# Mutating a nanobody against a Phaeodactylibacter Hpt domain

Target, an Hpt domain-containing protein from Phaeodactylibacter sp.: MPYRYIDLSYLGIIAGEDAETRKQLLALLIEDLEEQLPALGQLFRQQDWPALFSVSHHLKSTFAFAGNEGMTSANRLIERHLREAPDGPQQDFIAAQVEAMESLLPQVLAELRQEYQKT

Starting nanobody binder, numbered sequentially along the chain: QVQLVESGGGLVRPGGSLRLSCAASGSISDLAAVGWYRQAPGKQRELVARIFGESMKVYADSVKGRFTISRDNAKNAVYLQMNSLKPEDTAVYYCNAISITGGTTDYWGQGTQVTVSS

Folding the sequences together gives this model.
Amino acid sequence: MPYRYIDLSYLGIIAGEDAETRKQLLALLIEDLEEQLPALGQLFRQQDWPALFSVSHHLKSTFAFAGNEGMTSANRLIERHLREAPDGPQQDFIAAQVEAMESLLPQVLAELRQEYQKT
Amino acid sequence: QVQLVESGGGLVRPGGSLRLSCAASGSISDLAAVGWYRQAPGKQRELVARIFGESMKVYADSVKGRFTISRDNAKNAVYLQMNSLKPEDTAVYYCNAISITGGTTDYWGQGTQVTVSS
């Protein structure tokens, strides 16, 4: 059955059919999500908008490789909002996006770990 | 469209070092992956090192701890620092990049020869 929360078609194309590359990339995605998404939430609560923008920009490719549209869409909205209003973003808007990403994280990690064990 | 040109290959003794450079004719900041492959005579091309997105680095087991990949988006360049070189590292080294803008496109350089020999 296809996964419900991830889509690894882009990862497959980019990894170039090398099983070891695929396995290493999956491990890096898991580690990056485990570290950076909580960091994104902390930076929001600290109202550190420049650092939040930087982490949001970093996560763009991570979400694309994991292939979760909910995380990708929420992150895109955060990045655009901070670009347009760097000094005074609408905090409730950003909070909604952070919550959306946080709510998806356990299921995305579970499916990435499942795929990692198969390889 | 991206064109890739490798440089920095050459002849080196075992234990020596070389630094390979890959110059891109376009911006590399939007590329999904950039990296290095190698092919020895009579062997299949194999991954050496690759950067996915901004900072996710993958290495072949045979080069871990000896080779370091990096990128410089301002210079549109990708680098491979090769230390503790062994005769088994002798190969043509190819720069590779993948763009996903407007579909998936694979770009390859023409290669640079690395020879590790006494």

All structures and binding effects here were predicted by computation, and none is an experimental finding.

Step 1. Phe52Arg replaced a CDR2 ring that lay against target Ile14, Ala15, Thr21, Leu25 and Phe65. With this mutation, the binder was predicted to bind far less readily than the starting design, which remained the running best. No reliable pose emerged. Burying a charge in this largely nonpolar patch was probably costly.

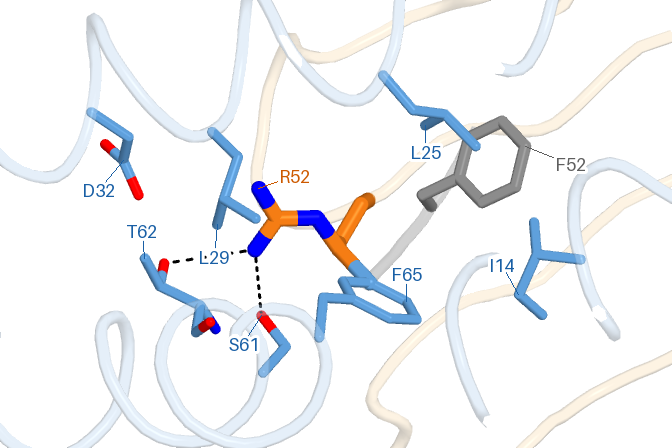
Phe52Arg near target Ile14, Leu25 and Phe65, with the old side chain gray, the new one orange and target residues blue. Dashes in these pictures mark polar contacts in a single prediction; the text counts only contacts that most of the models share.

Step 2. Glu54Lys + Tyr59Lys changed a glutamate that grazed target His57 and Ser61, and a tyrosine with a backbone hydrogen bond to target Gln24. What the pair did was sharply reduce predicted binding, and it was dropped. The complex could not be modelled with confidence, so contacts offered no explanation.

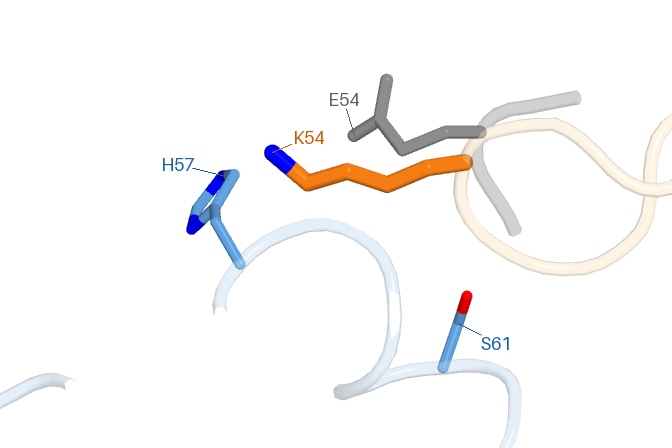
Glu54Lys near target His57 and Ser61.

Step 3. Gly53Glu + Tyr59Ile + Thr104His altered residues that, respectively, brushed target Ser61 and Phe65, bonded to Gln24 and rested on Ile13. Our calculations indicated that the set disfavored complex formation, and it was discarded. Ile59 and His104 kept those contacts, while Glu53 only skimmed target Ser61. Despite gains elsewhere, binder Ala32, Phe52 and Met56 each lost a contact, perhaps because glutamate needed more room than glycine.

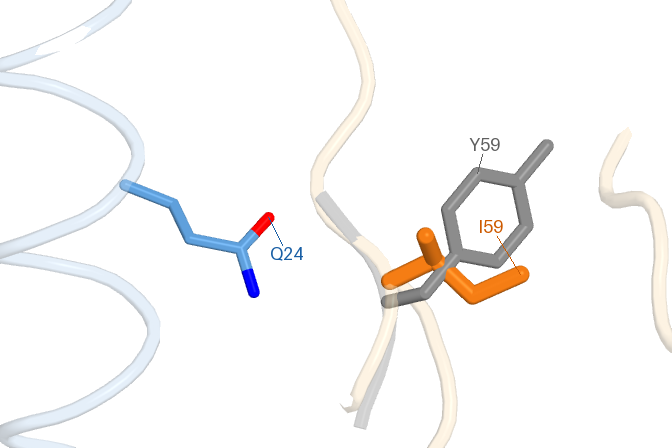
Tyr59Ile beside target Gln24.

Step 4. Ser55His + Ile98Lys replaced a serine that scarcely reached target His58 and a CDR3 isoleucine lying against target Ile14. The binder was now predicted to bind more readily, and it became the running best. His55 leaned on target His58 and hydrogen-bonded to Asp32, Ser61 and Thr62, while Lys98 kept the Ile14 contact. Histidine's reach and its ability to donate and accept hydrogen bonds plausibly suited this polar patch, though either mutation could have contributed.

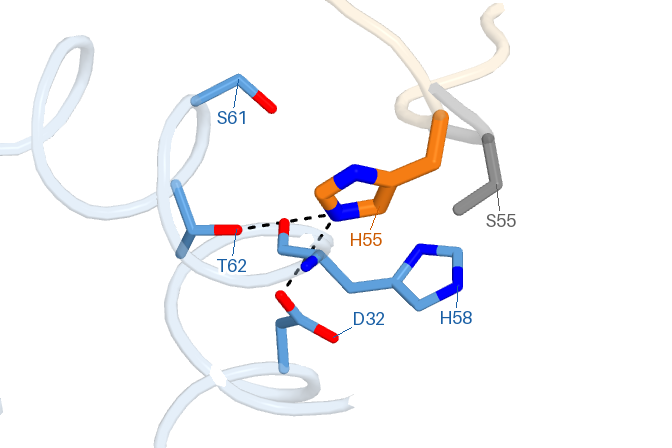
Ser55His among target Asp32, His58, Ser61 and Thr62.

Step 5. Phe52Leu + His55Tyr changed both the ring in the nonpolar patch and the histidine in the polar one. The effect was a large drop in predicted binding, and neither mutation was kept. Leu52 no longer reached target Ala15 or Phe65, and Tyr55 made no lasting contact. Leucine was probably too small for its site, and tyrosine poorly shaped for histidine's hydrogen bonds.

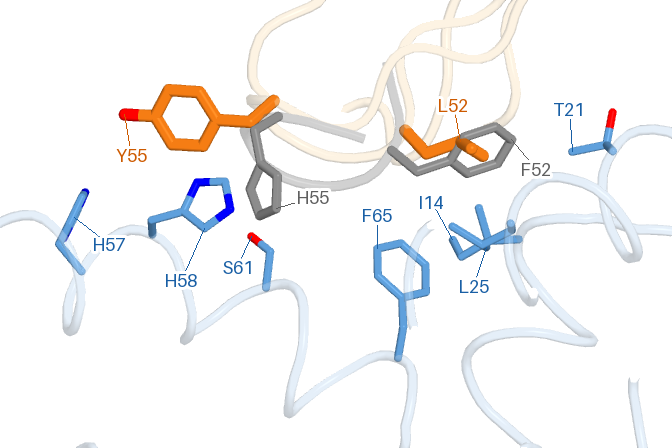
Phe52Leu + His55Tyr with target Ile14, Leu25, His58 and Phe65.

Step 6. Phe52Tyr + Glu54Asp + Tyr59Arg altered the same ring, the glutamate near target His57 and the residue bonded to target Gln24. Our calculations indicated that the set was roughly neutral toward complex formation, so the running best stood. Tyr52 kept all the ring's partners except target Ala15, Asp54 stayed peripheral, and Arg59 retained the backbone bond. Preserving an aromatic ring and an acid probably limited the disturbance.

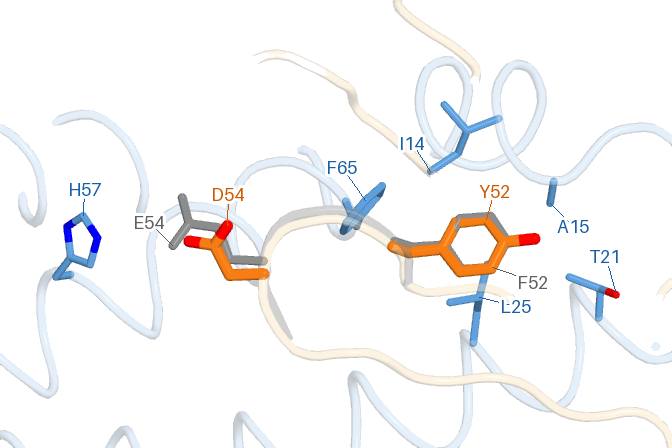
Phe52Tyr + Glu54Asp with target Ile14, Leu25, His57 and Phe65.

Step 7. Gly53Met added a side chain where glycine had only brushed target Ser61 and Phe65. The binder was expected to bind less readily, and the mutation was dropped. Met53 settled against both residues, but binder Phe52 lost target Ala15, and binder Met56 exchanged target Leu28 and Ser61 for Thr62. The added bulk seemed to displace its neighbors, so new contacts did not bring a net gain.

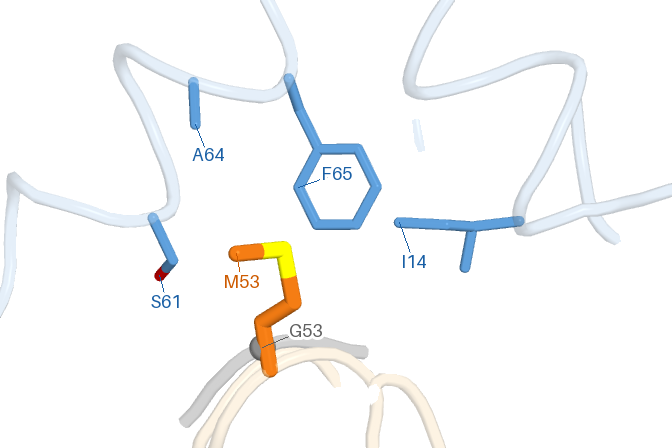
Gly53Met beside target Ser61 and Phe65.

Step 8. Val58Ile + Tyr59Trp enlarged a valine then touching target Thr21, Gln24 and Leu25, and the tyrosine bonded to Gln24. What this did was greatly reduce computed binding, and the pair was discarded. Ile58 lost target Thr21, and Trp59 lost the backbone bond. Larger residues may have prevented this stretch from lying close to the target helix.

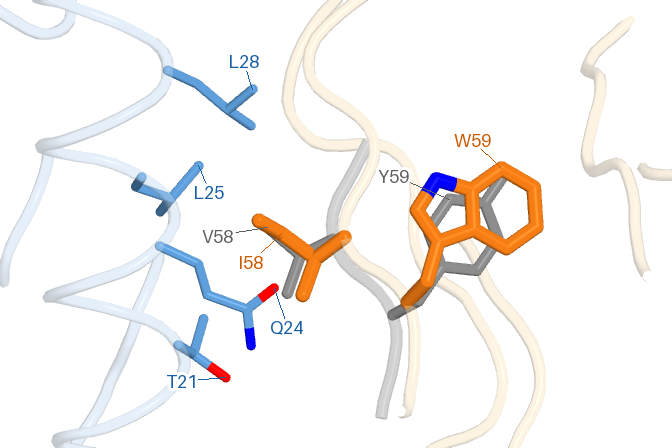
Val58Ile + Tyr59Trp with target Thr21, Gln24 and Leu25.

Step 9. Gly53Asp + Glu54Ile replaced two residues in faint contact with target Ser61, the first also near Phe65 and the second near His57. Our calculations indicated that the pair disfavored binding, and it was not kept. Asp53 hydrogen-bonded to target Ser61, but Ile54 had no stable partner. Binder Phe52 lost target Ala15 and binder Met56 lost Ser61, as in step 7, again suggesting crowding at position 53.

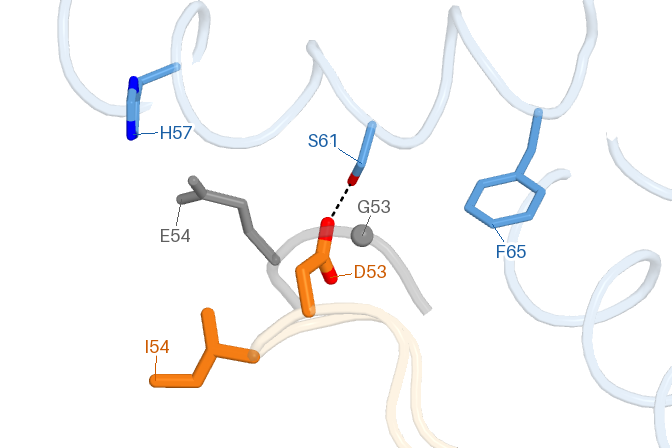
Gly53Asp + Glu54Ile near target His57, Ser61 and Phe65.

Step 10. Arg50Leu + Tyr59His + Lys98Phe changed an arginine then grazing target Ile14, the tyrosine bonded to Gln24 and the lysine resting on Ile14. The binder was predicted to bind less readily, and the running best stood. Leu50 met target Ile14, and Phe98 spread across Tyr10, Ile13, Ile14 and Phe65. However, the pose shifted, His59 lost the backbone bond and binder Phe52 left target Ile14 and Ala15. The new nonpolar contacts apparently competed with the existing fit.

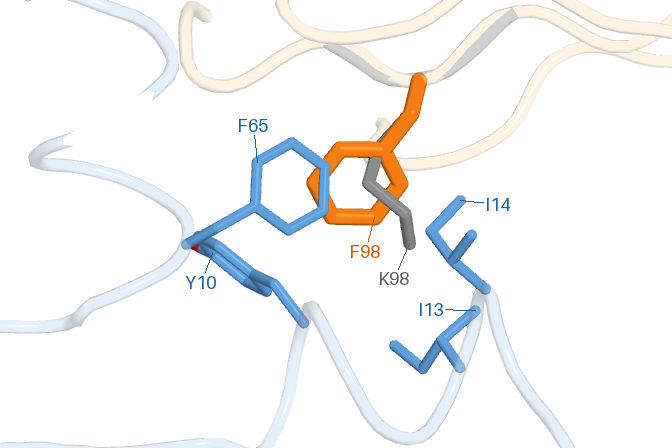
Lys98Phe with target Tyr10, Ile13, Ile14 and Phe65, the old binder laid onto the new pose.

Step 11. Phe52Tyr + Gly53Pro + Val58Ala altered the ring in the nonpolar patch, the glycine near target Ser61 and the valine against target Thr21, Gln24 and Leu25. Together they cut predicted binding severely and were dropped. No dependable pose was found. Since Tyr52 had been tolerated in step 6, proline's rigid backbone or alanine's smaller surface seemed the likelier cause.

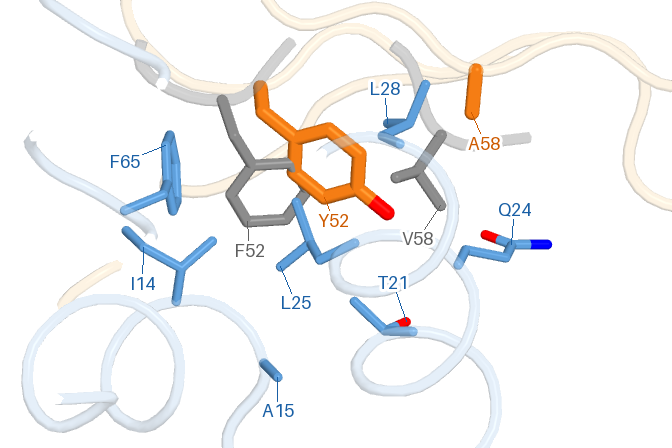
Phe52Tyr + Val58Ala with target Ile14, Thr21, Gln24, Leu25 and Phe65.

Step 12. Arg50Trp + Phe52Leu + Tyr59Asp replaced the arginine near target Ile14, the ring in the nonpolar patch and the tyrosine bonded to target Gln24. Our calculations indicated that the set strongly disfavored complex formation, and it was discarded. Trp50 lay against target Ile14 and Thr21, Leu52 lost Ala15 and Thr21, and Asp59 kept the backbone bond. A ring at position 50 apparently could not substitute for one at 52, although the mutations were not separated.

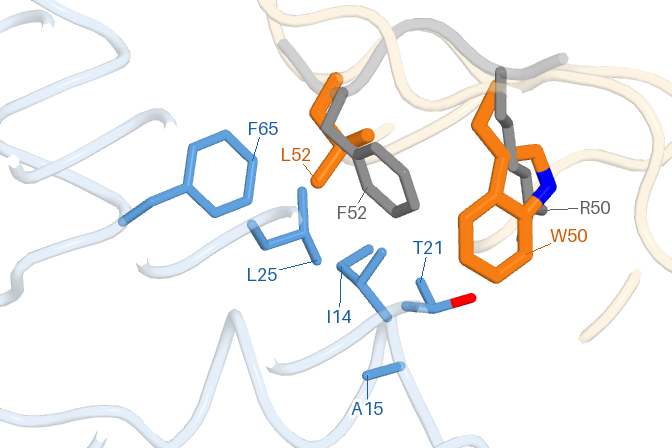
Arg50Trp + Phe52Leu with target Ile14, Ala15, Thr21, Leu25 and Phe65.

Step 13. Met56His changed a side chain nestled among target Leu25, Leu28, Leu29, Ser61 and Phe65. The binder was predicted to bind about as before, so methionine stayed. His56 kept the three target leucines, gave up Ser61 and Phe65, and hydrogen-bonded to Thr62. That bond may have offset the lost packing.

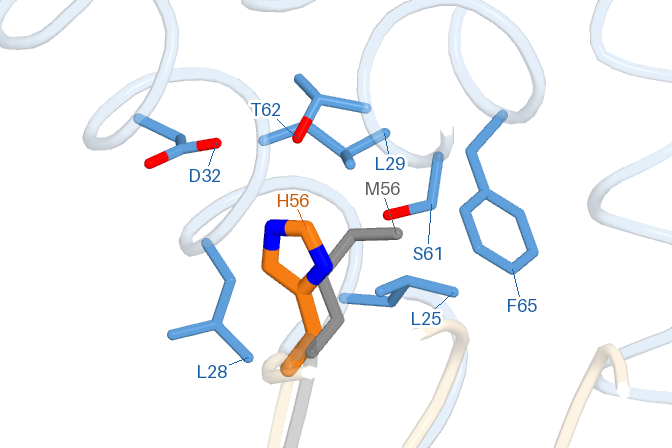
Met56His among target Leu25, Leu28, Leu29, Thr62 and Phe65.

Step 14. Met56Leu + Lys57Leu + Lys98Met altered that same methionine, a lysine skimming target Leu28 and the lysine on target Ile14. What the set did was boost predicted binding, making it the running best. Leu56 touched target Leu25, Leu28 and Phe65, Leu57 grazed Gln24 and Leu28, and Met98 stayed on Ile14. The contacts did not explain the gain, though leucine, being less flexible than methionine, may have cost less to fix in place.

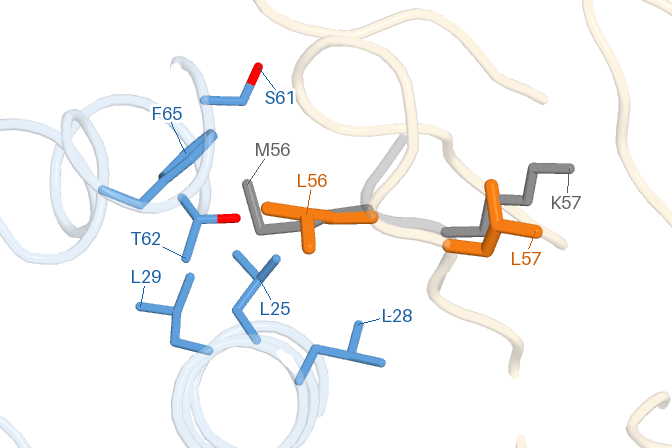
Met56Leu + Lys57Leu near target Leu25, Leu28, Leu29 and Phe65.

Step 15. Arg50Val shortened a residue then in only marginal contact with target Ile14. Our calculations indicated that it strongly disfavored complex formation, and arginine was retained. Val50 had no persistent target contact. Arginine had hydrogen-bonded to the backbone of target Ile14 in the starting design, so its length and polar tip probably mattered more than one modelled pose showed.

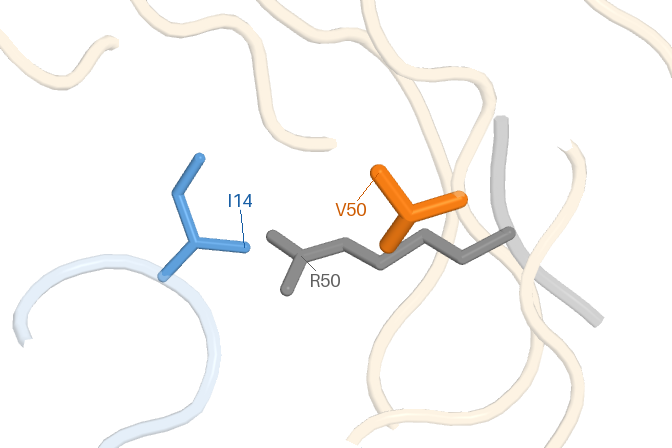
Arg50Val near target Ile14.

Step 16. Met98Lys restored lysine where methionine rested on target Ile14. The binder was now predicted to bind more readily and became the running best. Lys98 kept that contact, binder Arg50 hydrogen-bonded to the backbone of target Ile14 and Ala15, and binder Phe52 regained Ala15. The benefit seemed indirect, through better seating of these residues. It also suggested that the gain in step 14 had come from one or both leucines.

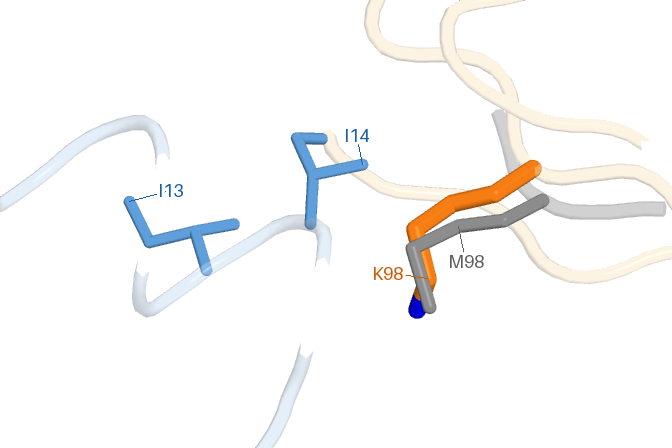
Met98Lys beside target Ile13 and Ile14.

Step 17. Leu56Met + Leu57Ser + Tyr59Phe changed a leucine then against target Leu25, Leu28, Leu29 and Phe65, another grazing Gln24 and Leu28, and the tyrosine bonded to Gln24. The effect was a steep fall in predicted binding, and the set was dropped. All three kept their contacts, and Met56 added target Ser61. However, binder Arg50 lost its bonds to the target backbone and binder Glu54 lost a hydrogen bond to target His57, suggesting a subtle reseating of CDR2.

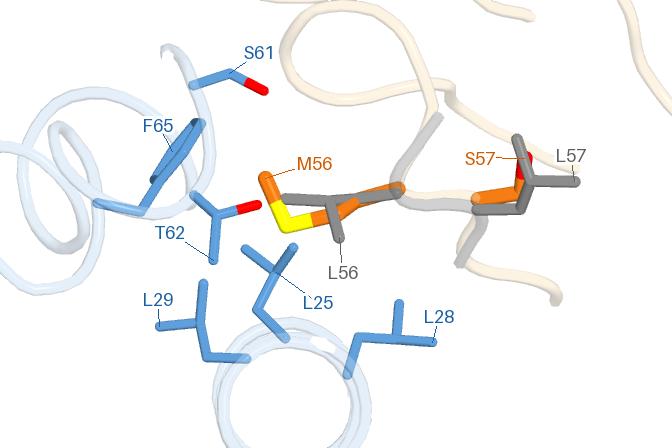
Leu56Met + Leu57Ser near target Leu25, Leu28, Leu29, Ser61 and Phe65.

Step 18. Leu56Thr replaced the leucine among target Leu25, Leu28, Leu29 and Phe65. Our calculations indicated that it strongly disfavored complex formation, and leucine stayed. No trustworthy pose resulted. Because histidine had been tolerated here, threonine's short, branched shape was a likelier problem than polarity alone.

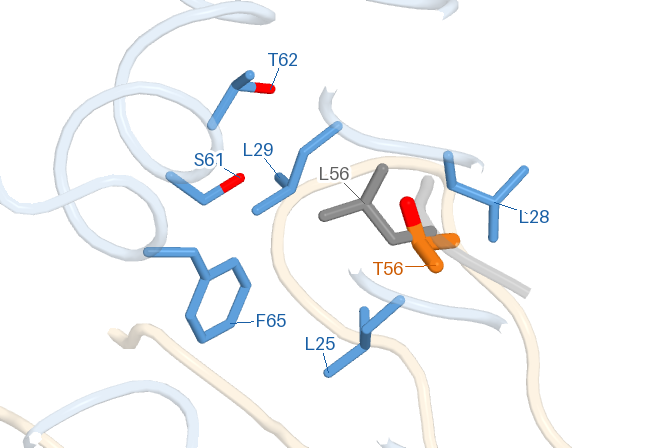
Leu56Thr among target Leu25, Leu28, Leu29 and Phe65.

The best design overall came from step 16 and carried Ser55His + Met56Leu + Lys57Leu + Ile98Lys. It was predicted to bind far better than the start, with a confidently modelled interface.

Final binder: QVQLVESGGGLVRPGGSLRLSCAASGSISDLAAVGWYRQAPGKQRELVARIFGEHLLVYADSVKGRFTISRDNAKNAVYLQMNSLKPEDTAVYYCNAKSITGGTTDYWGQGTQVTVSS

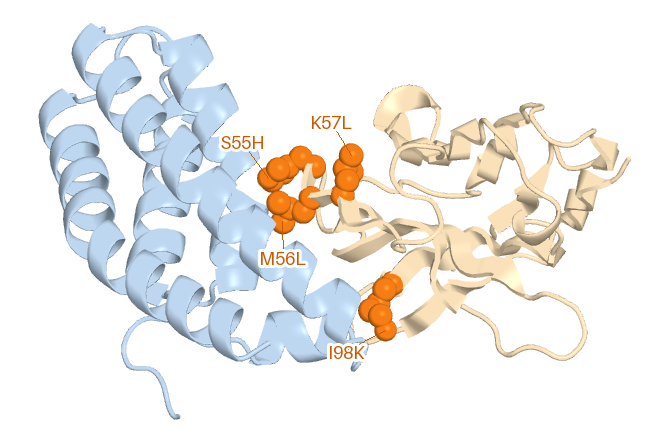
The final complex, with the target pale blue, the binder pale orange and the side chains that differ from the start as orange spheres.

Against this target, the predictions favored an interface carried mainly by CDR2. The nonpolar surface around target Leu25 and Phe65 called for an aromatic ring at binder position 52 and a side chain with enough reach at 56, where the best design had leucine. The polar patch around target Asp32, His58 and Thr62 suited binder His55. Near target Ile14 and Ala15, the predictions favored binder Arg50 for backbone hydrogen bonds, and lysine over methionine at 98. Binder Val58 and the backbone of Tyr59 held the edge at target Thr21 and Gln24, while Leu57 and Glu54 had support only from combined mutations.

The predictions argued against arginine or leucine at binder position 52, any tested replacement of Gly53, threonine at 56, nonpolar replacements of Arg50, and enlarging 58 and 59 together. Extra contacts at one position repeatedly failed to help when neighboring residues lost theirs.